# Mutations in a nanobody designed against a bacterial carrier domain

The target was a carrier domain-containing protein from the Terrabacteria group, possibly a single domain of it, and the binder was a nanobody of 124 residues.

Target sequence: MQKFLETMADIFEVDVEDLDMSVPFRDVEAYDFDSLKGFAIICAFEEEYGKEVSVDTFLECKTLADLYALTGLEG

Starting nanobody: QVQLVESGGGLVQAGDSLTLSCAASGRTGGIRRMGWFRQHPGKEREFVASIHSTRDWTYYADSVKGRFTISRDDVKNMVYLQMNSLKPEDTAVYYCAALEVVRGGGYLRVTAYWGQGTQVTVSS

A model of the two together, with the target as the first chain:
């Protein structure tokens, strides 16, 4: 969990304390989400967790909790 | 420390095909994904396609799916974009991008590198 949050915080350029796992991350103004950040997330998943993230799967993820569920880690 | 050079752009007619190439050089060992973005006049860059550096994990924007194909040559550090059935709406400067992943402090840092861009113009 902590590694995931630190990686997300780095990608969104915010402090870990500012992350909200339950809010749609595309709607958080401070994250300033765009397609490049979407790719950074996909790239991090491929490297850190060994998971291929399909277009459809990524688009279905609304919150950071949804993304964390893709890691296959429980908690 | 990574240099990207695009080539293959030009002026073509609607319905034509064109292949873009991107050569990566420098310290390329940390690159985990390469791809293409494009910038229409007066707009922000938008995603087109990407491919993982060693796996056949590809991603396409809906607007190009079925018409464009991304591929790579691992030996040459080259990425290609085959563009078929080109439309005037595909007119843009196409940029090669690479995502480098570096592990630091127990988490991953992802850095983007960009080429200078190559113009693709599709006339009606």
């Amino acid at each position: 969990m902590q590694k995931f949050l630190e990686t997300m915080a780095d990608i969104f350029e915010v402090d870990v304390e500012d992350l909200d796992m339950s809010v749609p991350f595309r709607d958080v103004e401070a994250y300033d989400f765009d397609s490049l950040k979407g790719f950074a997330i996909i790239c991090a998943f491929e490297e850190e967790y060994g998971k291929e993230v399909s277009v459809d799967t990524f688009l279905e993820c609304k919150t950071l909790a949804d993304l964390y569920a893709l890691t296959g880690l429980e908690g | 420390q990574v240099q990207l050079v695009e080539s293959g752009g030009g002026l073509v007619q609607a319905g034509d095909s064109l292949t873009l190439s991107c050569a990566a050089s420098g310290r390329t060992g940390g690159i985990r994904r390469m791809g293409w973005f494009r910038q229409h006049p007066g707009k922000e860059r938008e995603f087109v396609a990407s491919i993982h550096s060693t796996r056949d994990w590809t991603y396409y924007a809906d607007s190009v799916k079925g018409r464009f194909t991304i591929s790579r040559d691992d030996v040459k550090n080259m990425v290609y974009l085959q563009m078929n059935s080109l439309k005037p709406e595909d007119t843009a400067v196409y940029y090669c991008a690479a995502l480098e992943v570096v592990r630091g402090g127990g988490y991953l840092r992802v850095t983007a590198y960009w080429g200078q861009g190559t113009q693709v113009t599709v006339s009606s």

Residues are numbered sequentially along each chain, not by an antibody scheme. All structures and outcomes were computed, with no laboratory measurement behind them.

The site on the target was mostly helical. It combined a hydrophobic stretch (L36, F39, A40, I42, C43, A44) with acidic residues (D10, E46, E47, E48) and an adjoining loop (G50 to S54). The starting nanobody met it with all three CDRs and the framework residues F37, F47 and W114. Each mutant was made from, and compared with, the best design up to that point, called the working design.

## H52Y

H52 in CDR2 lay against target E46. Replacing it with tyrosine was predicted to be harmful, and the mutant had no reliable binding pose. The larger ring may have been hard to accommodate there.

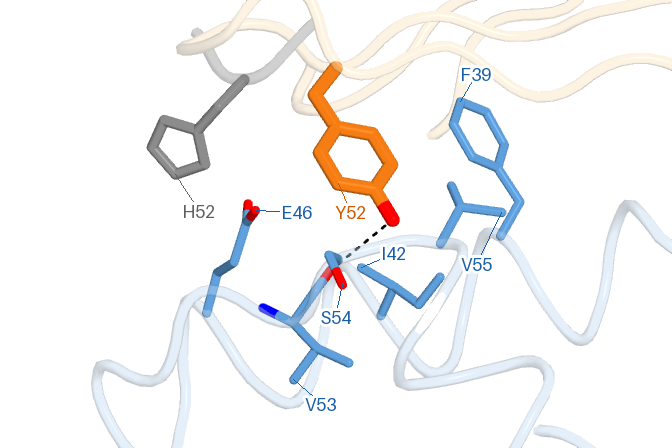
H52Y near target F39, I42, E46 and V53 to V55, with the old side chain gray, the new one orange and target residues blue. These views use one predicted model apiece and draw its polar contacts as dashes; a bond that most other predictions lack is treated as absent in the text.

## G105R

G105 in CDR3 only grazed target E6. Arginine was predicted to be harmless but no improvement, and was not kept. It found no lasting partner, so its charge probably went unused, although binder Y59 gained a contact with target S54.

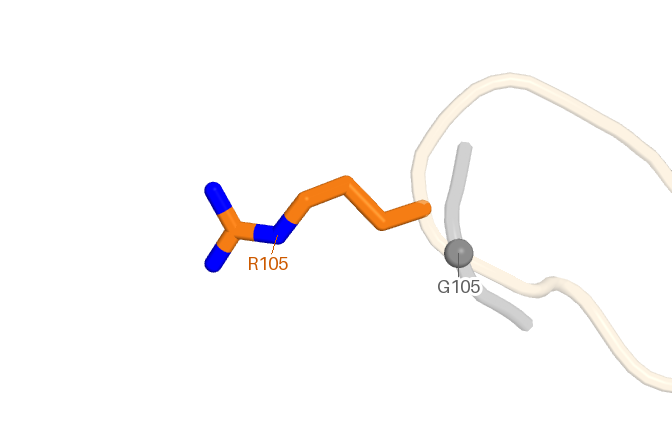
G105R, with no target residue near enough to be drawn.

## L108I

L108 in CDR3 rested on target A44, E47 and E48. The isoleucine mutant was a better predicted binder and became the working design. I108 kept target A44 and E48, exchanged E47 for T7, and formed a backbone hydrogen bond to T7. Branching nearer the backbone may have seated the loop more closely against that helix.

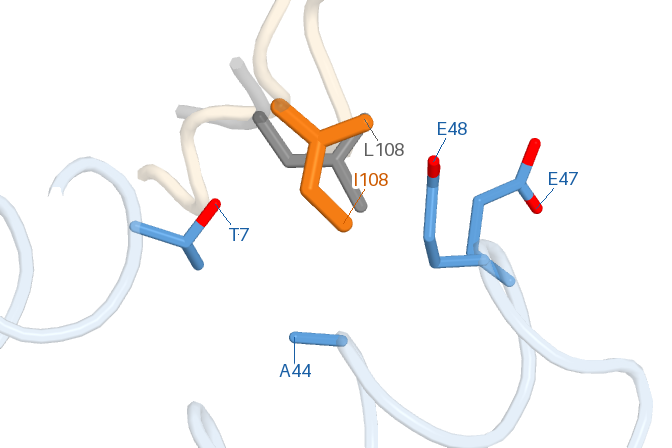
L108I with target T7, A44, E47 and E48.

## V110F

V110 in CDR3 sat on target A40. Phenylalanine was predicted to be very harmful, leaving no dependable pose. The interface, as then arranged, may not have accommodated the ring.

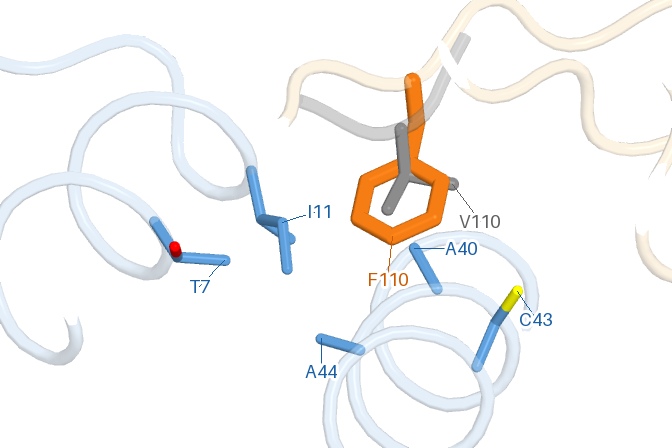
V110F with target T7, I11, A40, C43 and A44.

## R32T, Y59R, G106A and I108A

R32 in CDR1 formed a salt bridge with target E47. Y59 in CDR2 covered target F39, I42 and V53 to V55, and hydrogen-bonded to the V53 backbone. In CDR3, G106 brushed target K3, while I108 held target T7, A44 and E48.

The mutant was a poorer predicted binder and could not be placed with confidence. It removed a charge pair and hydrophobic packing together, so no single mutation could be blamed.

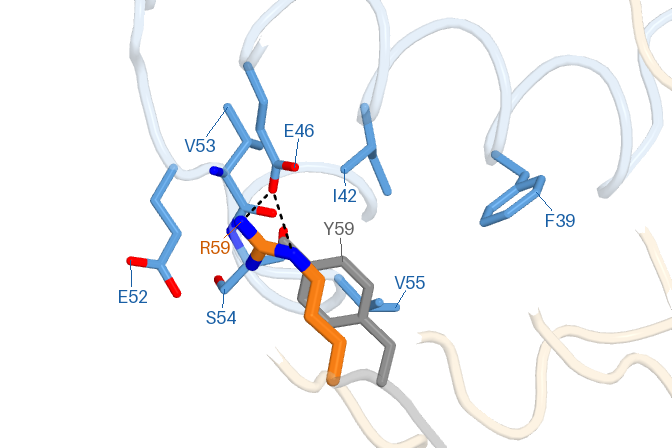
Y59R with target F39, I42, E46 and E52 to V55.

## L99V

L99 in CDR3 contacted target F39 and C43. Shortening it to valine was predicted to be harmful. V99 kept both and added target A40, but its neighbours rearranged. Binder R33, F37 and S50 gathered on target F39, while binder F37, F47 and H52 lost target L36, F39 and E46, respectively. In this background, the losses may have outweighed the gains.

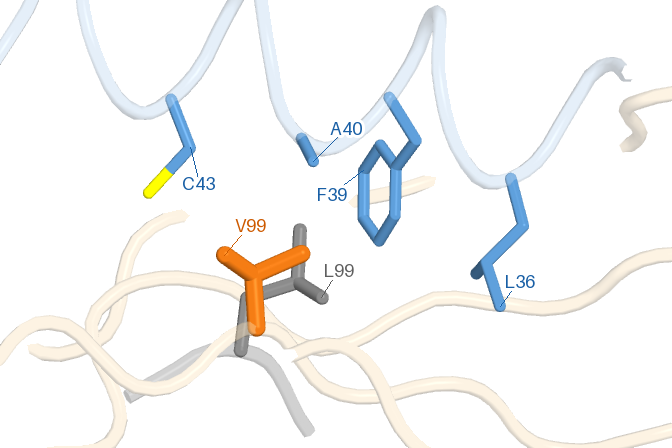
L99V with target L36, F39, A40 and C43.

## R103K, G105H and R109E

Within CDR3, R103 and R109 formed salt bridges with target E48 and D10, respectively, and G105 had no stable contact. Predicted binding weakened. K103 paired with target E47 instead, H105 remained free, and E109 scarcely reached target D10. Placing an acid opposite an acid was a plausible cause, though it was not tested alone.

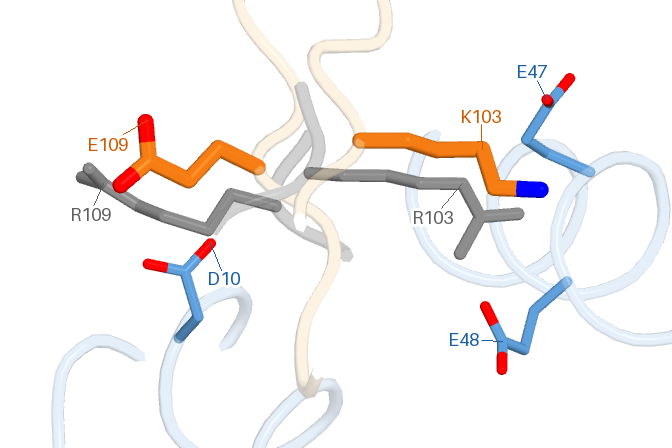
R103K and R109E with target D10, E47 and E48.

## A112F

A112, late in CDR3, touched target L36. Phenylalanine gave a poorer predicted binder with no well-defined pose. Although a ring suits leucine chemically, this position may have had room only for a small side chain.

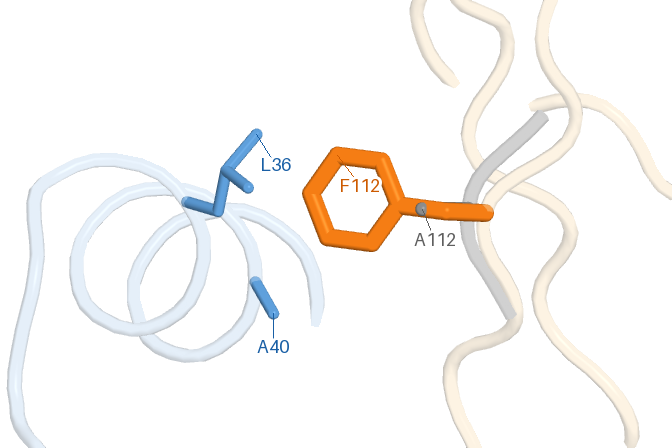
A112F with target L36 and A40.

## R33K, Y59M and L99V

R33 in CDR1 formed a salt bridge with target E46. Y59 spanned target F39, I42 and V53 to V55, and L99 lay on target F39 and C43. The combination was predicted to be helpful and became the working design.

K33 preserved the salt bridge and also packed against target F39, C43 and E46. M59 kept only target I42 and S54, while V99 added target A40. Binder F37 moved from target L36 to F39, binder F47 moved from target F39 to V55, and I108 lost its hydrogen bond. Since valine alone had been unfavorable, the mutations probably worked by repacking around target F39 together.

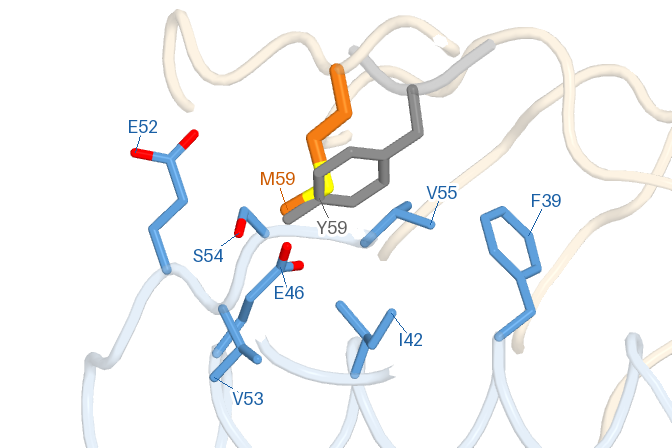
Y59M with target F39, I42, E46 and E52 to V55.

## R32Y, R55E and Y113P

R32 paired with target E47, R55 in CDR2 skimmed target E46 and G50, and Y113 in CDR3 skimmed target L36. This mutant was a much poorer predicted binder.

Y32 packed on target C43, E46 and E47 and hydrogen-bonded to E46, but the salt bridge was gone. E55 made no lasting contact, P113 remained marginal, and binder K33 and H52 lost packing on target E46. Reduced positive charge beside an acidic patch may have contributed, as may the backbone constraint of proline.

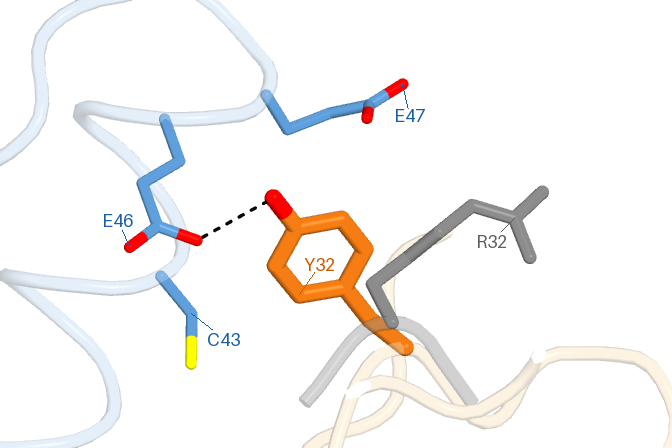
R32Y with target C43, E46 and E47.

## S50I, Y107F and R109Y

S50 in CDR2 touched target F39. In CDR3, Y107 lay on target K3 and E6, and R109 formed a salt bridge with target D10. Together the mutations were predicted to be strongly harmful.

I50 still met target F39, F107 kept only target E6, and Y109 hardly reached target D10. New salt bridges from binder R55 to target E46 and E52 did not compensate. Losing the D10 pairing was again a suspect, though crowding by I50 was also possible.

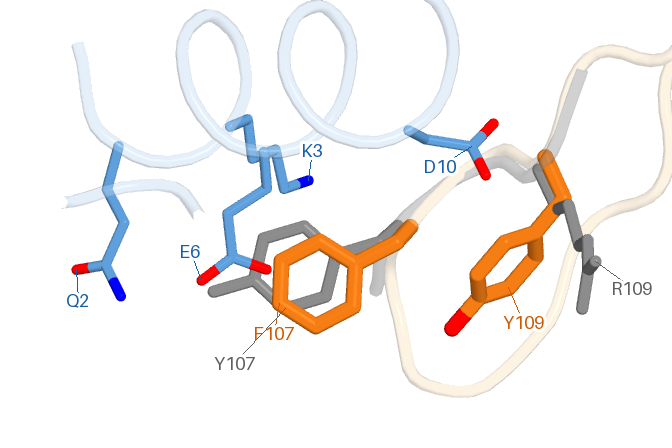
Y107F and R109Y with target Q2, K3, E6 and D10.

## V99L

V99 contacted target F39, A40 and C43. Restoring leucine yielded a poorer predicted binder. The contact with target A40 disappeared, binder A97 left target F39, and binder F37 and F47 regained their original partners. Leucine had been preferred alongside R33 and Y59, but valine was preferred alongside K33 and M59, so the best size apparently depended on the neighbours.

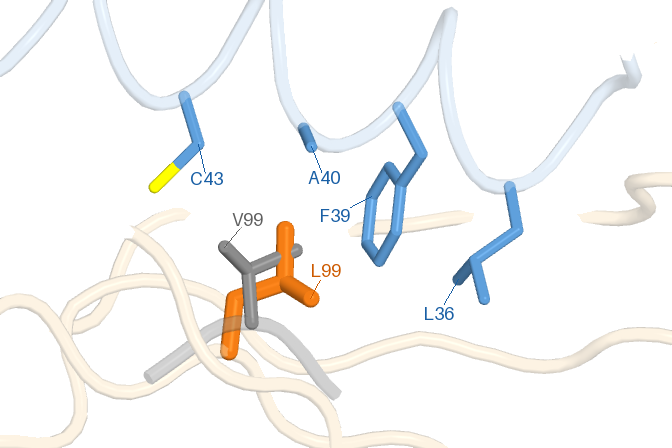
V99L with target L36, F39, A40 and C43.

## G35R

G35, at the end of CDR1, lay just within reach of target F39. Arginine was predicted to be severely harmful, and no credible pose emerged. A long, charged side chain probably had neither space nor a partner against this hydrophobic surface.

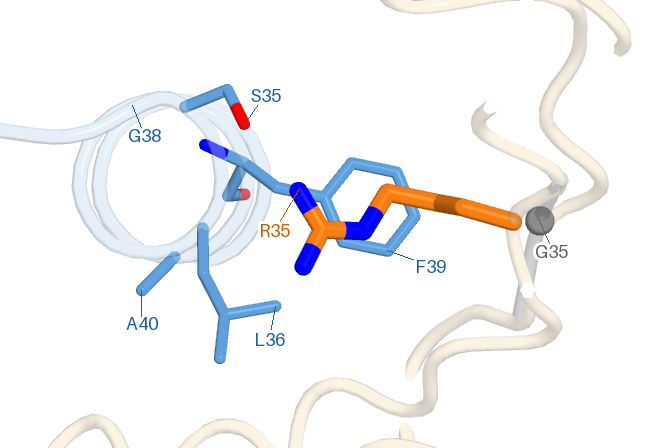
G35R laid onto the earlier design's pose, with target S35, L36, G38, F39 and A40.

## V110F in the K33, M59 and V99 background

V110 now touched target I11 and A40, with a backbone hydrogen bond to target D10. This time phenylalanine was predicted to be helpful, and it entered the working design.

The ring lay against target T7, I11, C43, A44, E47 and E48, and the hydrogen bond survived. It took over target T7 and A44 from binder I108, apparently filling a groove between helices. The intervening mutations at 33, 59 and 99 may have shifted the nanobody enough to admit it.

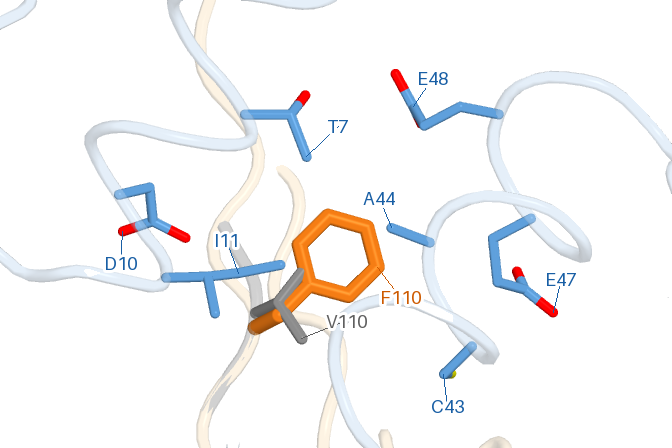
V110F with target T7, D10, I11, C43, A44, E47 and E48.

## R32T, I108Q and R109K

R32 paired with target E47, I108 rested on target E48, and R109 lay against target D10. The mutant was a poorer predicted binder.

T32 touched target C43 and E47 without a salt bridge, Q108 made only glancing contacts, and binder R103 lost its pairing with target E48. K109 did form a salt bridge with target D10, which suggested that the cost lay mainly at 32 or 108.

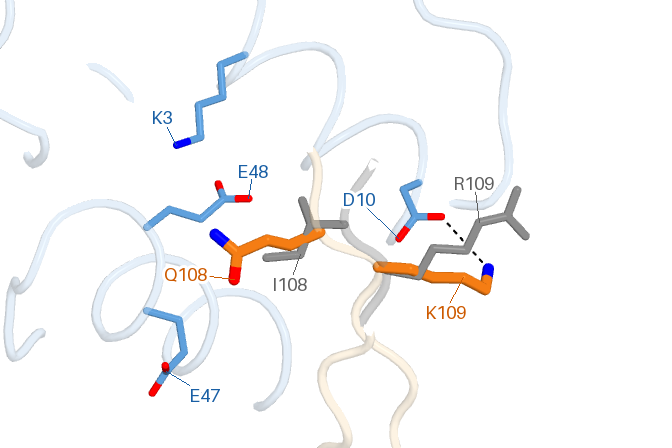
I108Q and R109K with target K3, D10, E47 and E48.

## V101A

V101 in CDR3 only brushed target C43 and E47. Alanine was predicted to be harmless, without a gain, and valine stayed. A101 had no lasting contact, and binder R103 lost its salt bridges to target E47 and E48. Neither the valine nor those bridges therefore seemed essential.

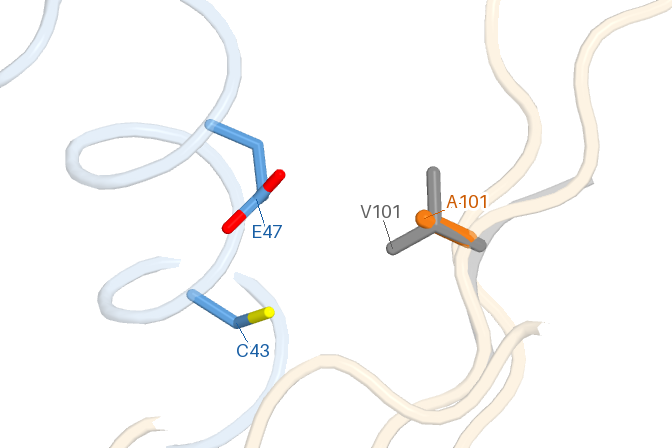
V101A with target C43 and E47.

## F110H

F110 occupied the groove lined by target T7, I11, C43, A44, E47 and E48. Histidine left predicted binding about the same, and phenylalanine was retained. H110 still packed on target I11, A44 and E48, and added hydrogen bonds to target D10 and E48. Polar bonds at the acidic rim may have offset the reduced packing.

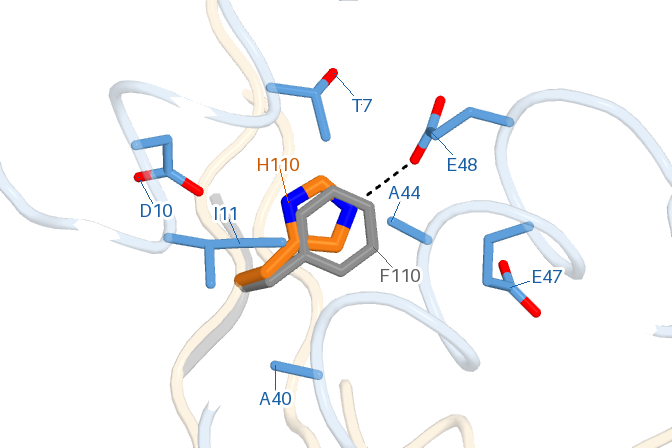
F110H with target T7, D10, I11, A40, A44, E47 and E48.

## K33Y, R103G and I108L

K33 lay on target F39 and C43 and paired with target E46. R103 bridged to target E47 and E48, and I108 touched target E48. The set was predicted to be neutral and was not carried forward.

Y33 packed on target C43, E46 and E47 and hydrogen-bonded to E47. G103 had no stable contact, and L108 kept target E48. Binder R55 formed salt bridges with target E46 and E47, perhaps replacing those lost.

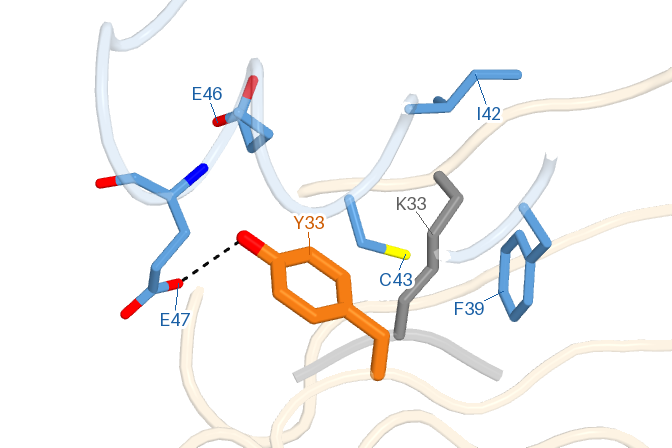
K33Y with target F39, I42, C43, E46 and E47.

## G29S, H52N, T58I and V102R

G29 in CDR1 and V102 in CDR3 had no stable target contacts. In CDR2, H52 lay on target E46 and hydrogen-bonded to target E47, while T58 grazed target E52. The mutant was a better predicted binder and was adopted.

The contacts did not explain the gain. S29 and R102 remained free, I58 still only grazed target E52, and N52 merely brushed target E46. Loop shape or added positive charge may have mattered, but no mutation was isolated.

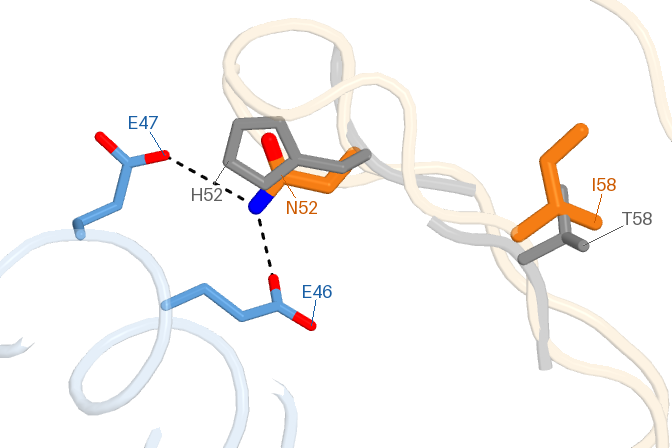
H52N and T58I with target E46 and E47.

## The final design

That last mutant was the best overall, a far better predicted binder than the start, with a confidently modelled interface. It carried G29S, R33K, H52N, T58I, Y59M, L99V, V102R, L108I and V110F.

Final nanobody: QVQLVESGGGLVQAGDSLTLSCAASGRTSGIRKMGWFRQHPGKEREFVASINSTRDWIMYADSVKGRFTISRDDVKNMVYLQMNSLKPEDTAVYYCAAVEVRRGGGYIRFTAYWGQGTQVTVSS

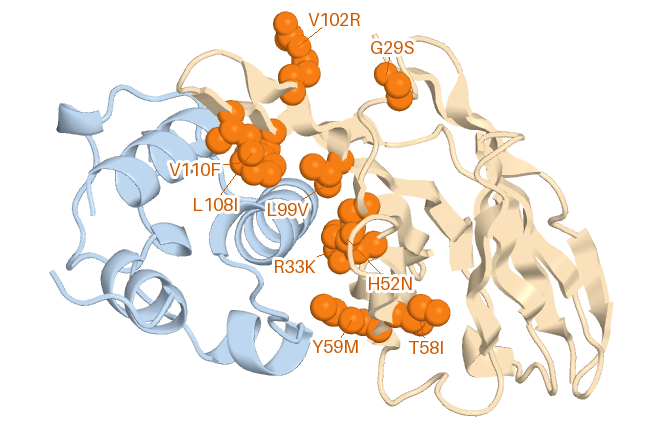
The final complex, with the target pale blue, the binder pale orange and side chains that differ from the start as orange spheres.

## What the target wants from a binder

The predictions favored close hydrophobic packing around target F39, A40 and C43, supplied by binder V99 and the aliphatic part of K33, with F37, S50 and A97 also meeting F39. Once that region had repacked, they favored a ring at binder 110, either phenylalanine or histidine, against target I11, A44 and E48. Around this centre, binder A112 and W114 covered target L36, W57 lay along target E46 and G50 to E52, and an aliphatic residue at 108 met target E48.

At the acidic rim, the predictions favored positive residues, notably binder 109 opposite target D10 and R32 beside target E47, although the evidence came from combined mutations. Binder K33 paired with target E46, but that bridge and those of R103 appeared replaceable. Binder D62 remained near target D56, a like-charge pairing that was never tested.

The predictions argued against bulky replacements at binder 35, 52 and 112, and against combinations that removed the positive charge at 32 or 109. They also cautioned against judging a side chain apart from its neighbours, since L99V and V110F were each unfavorable in one background and favorable in another.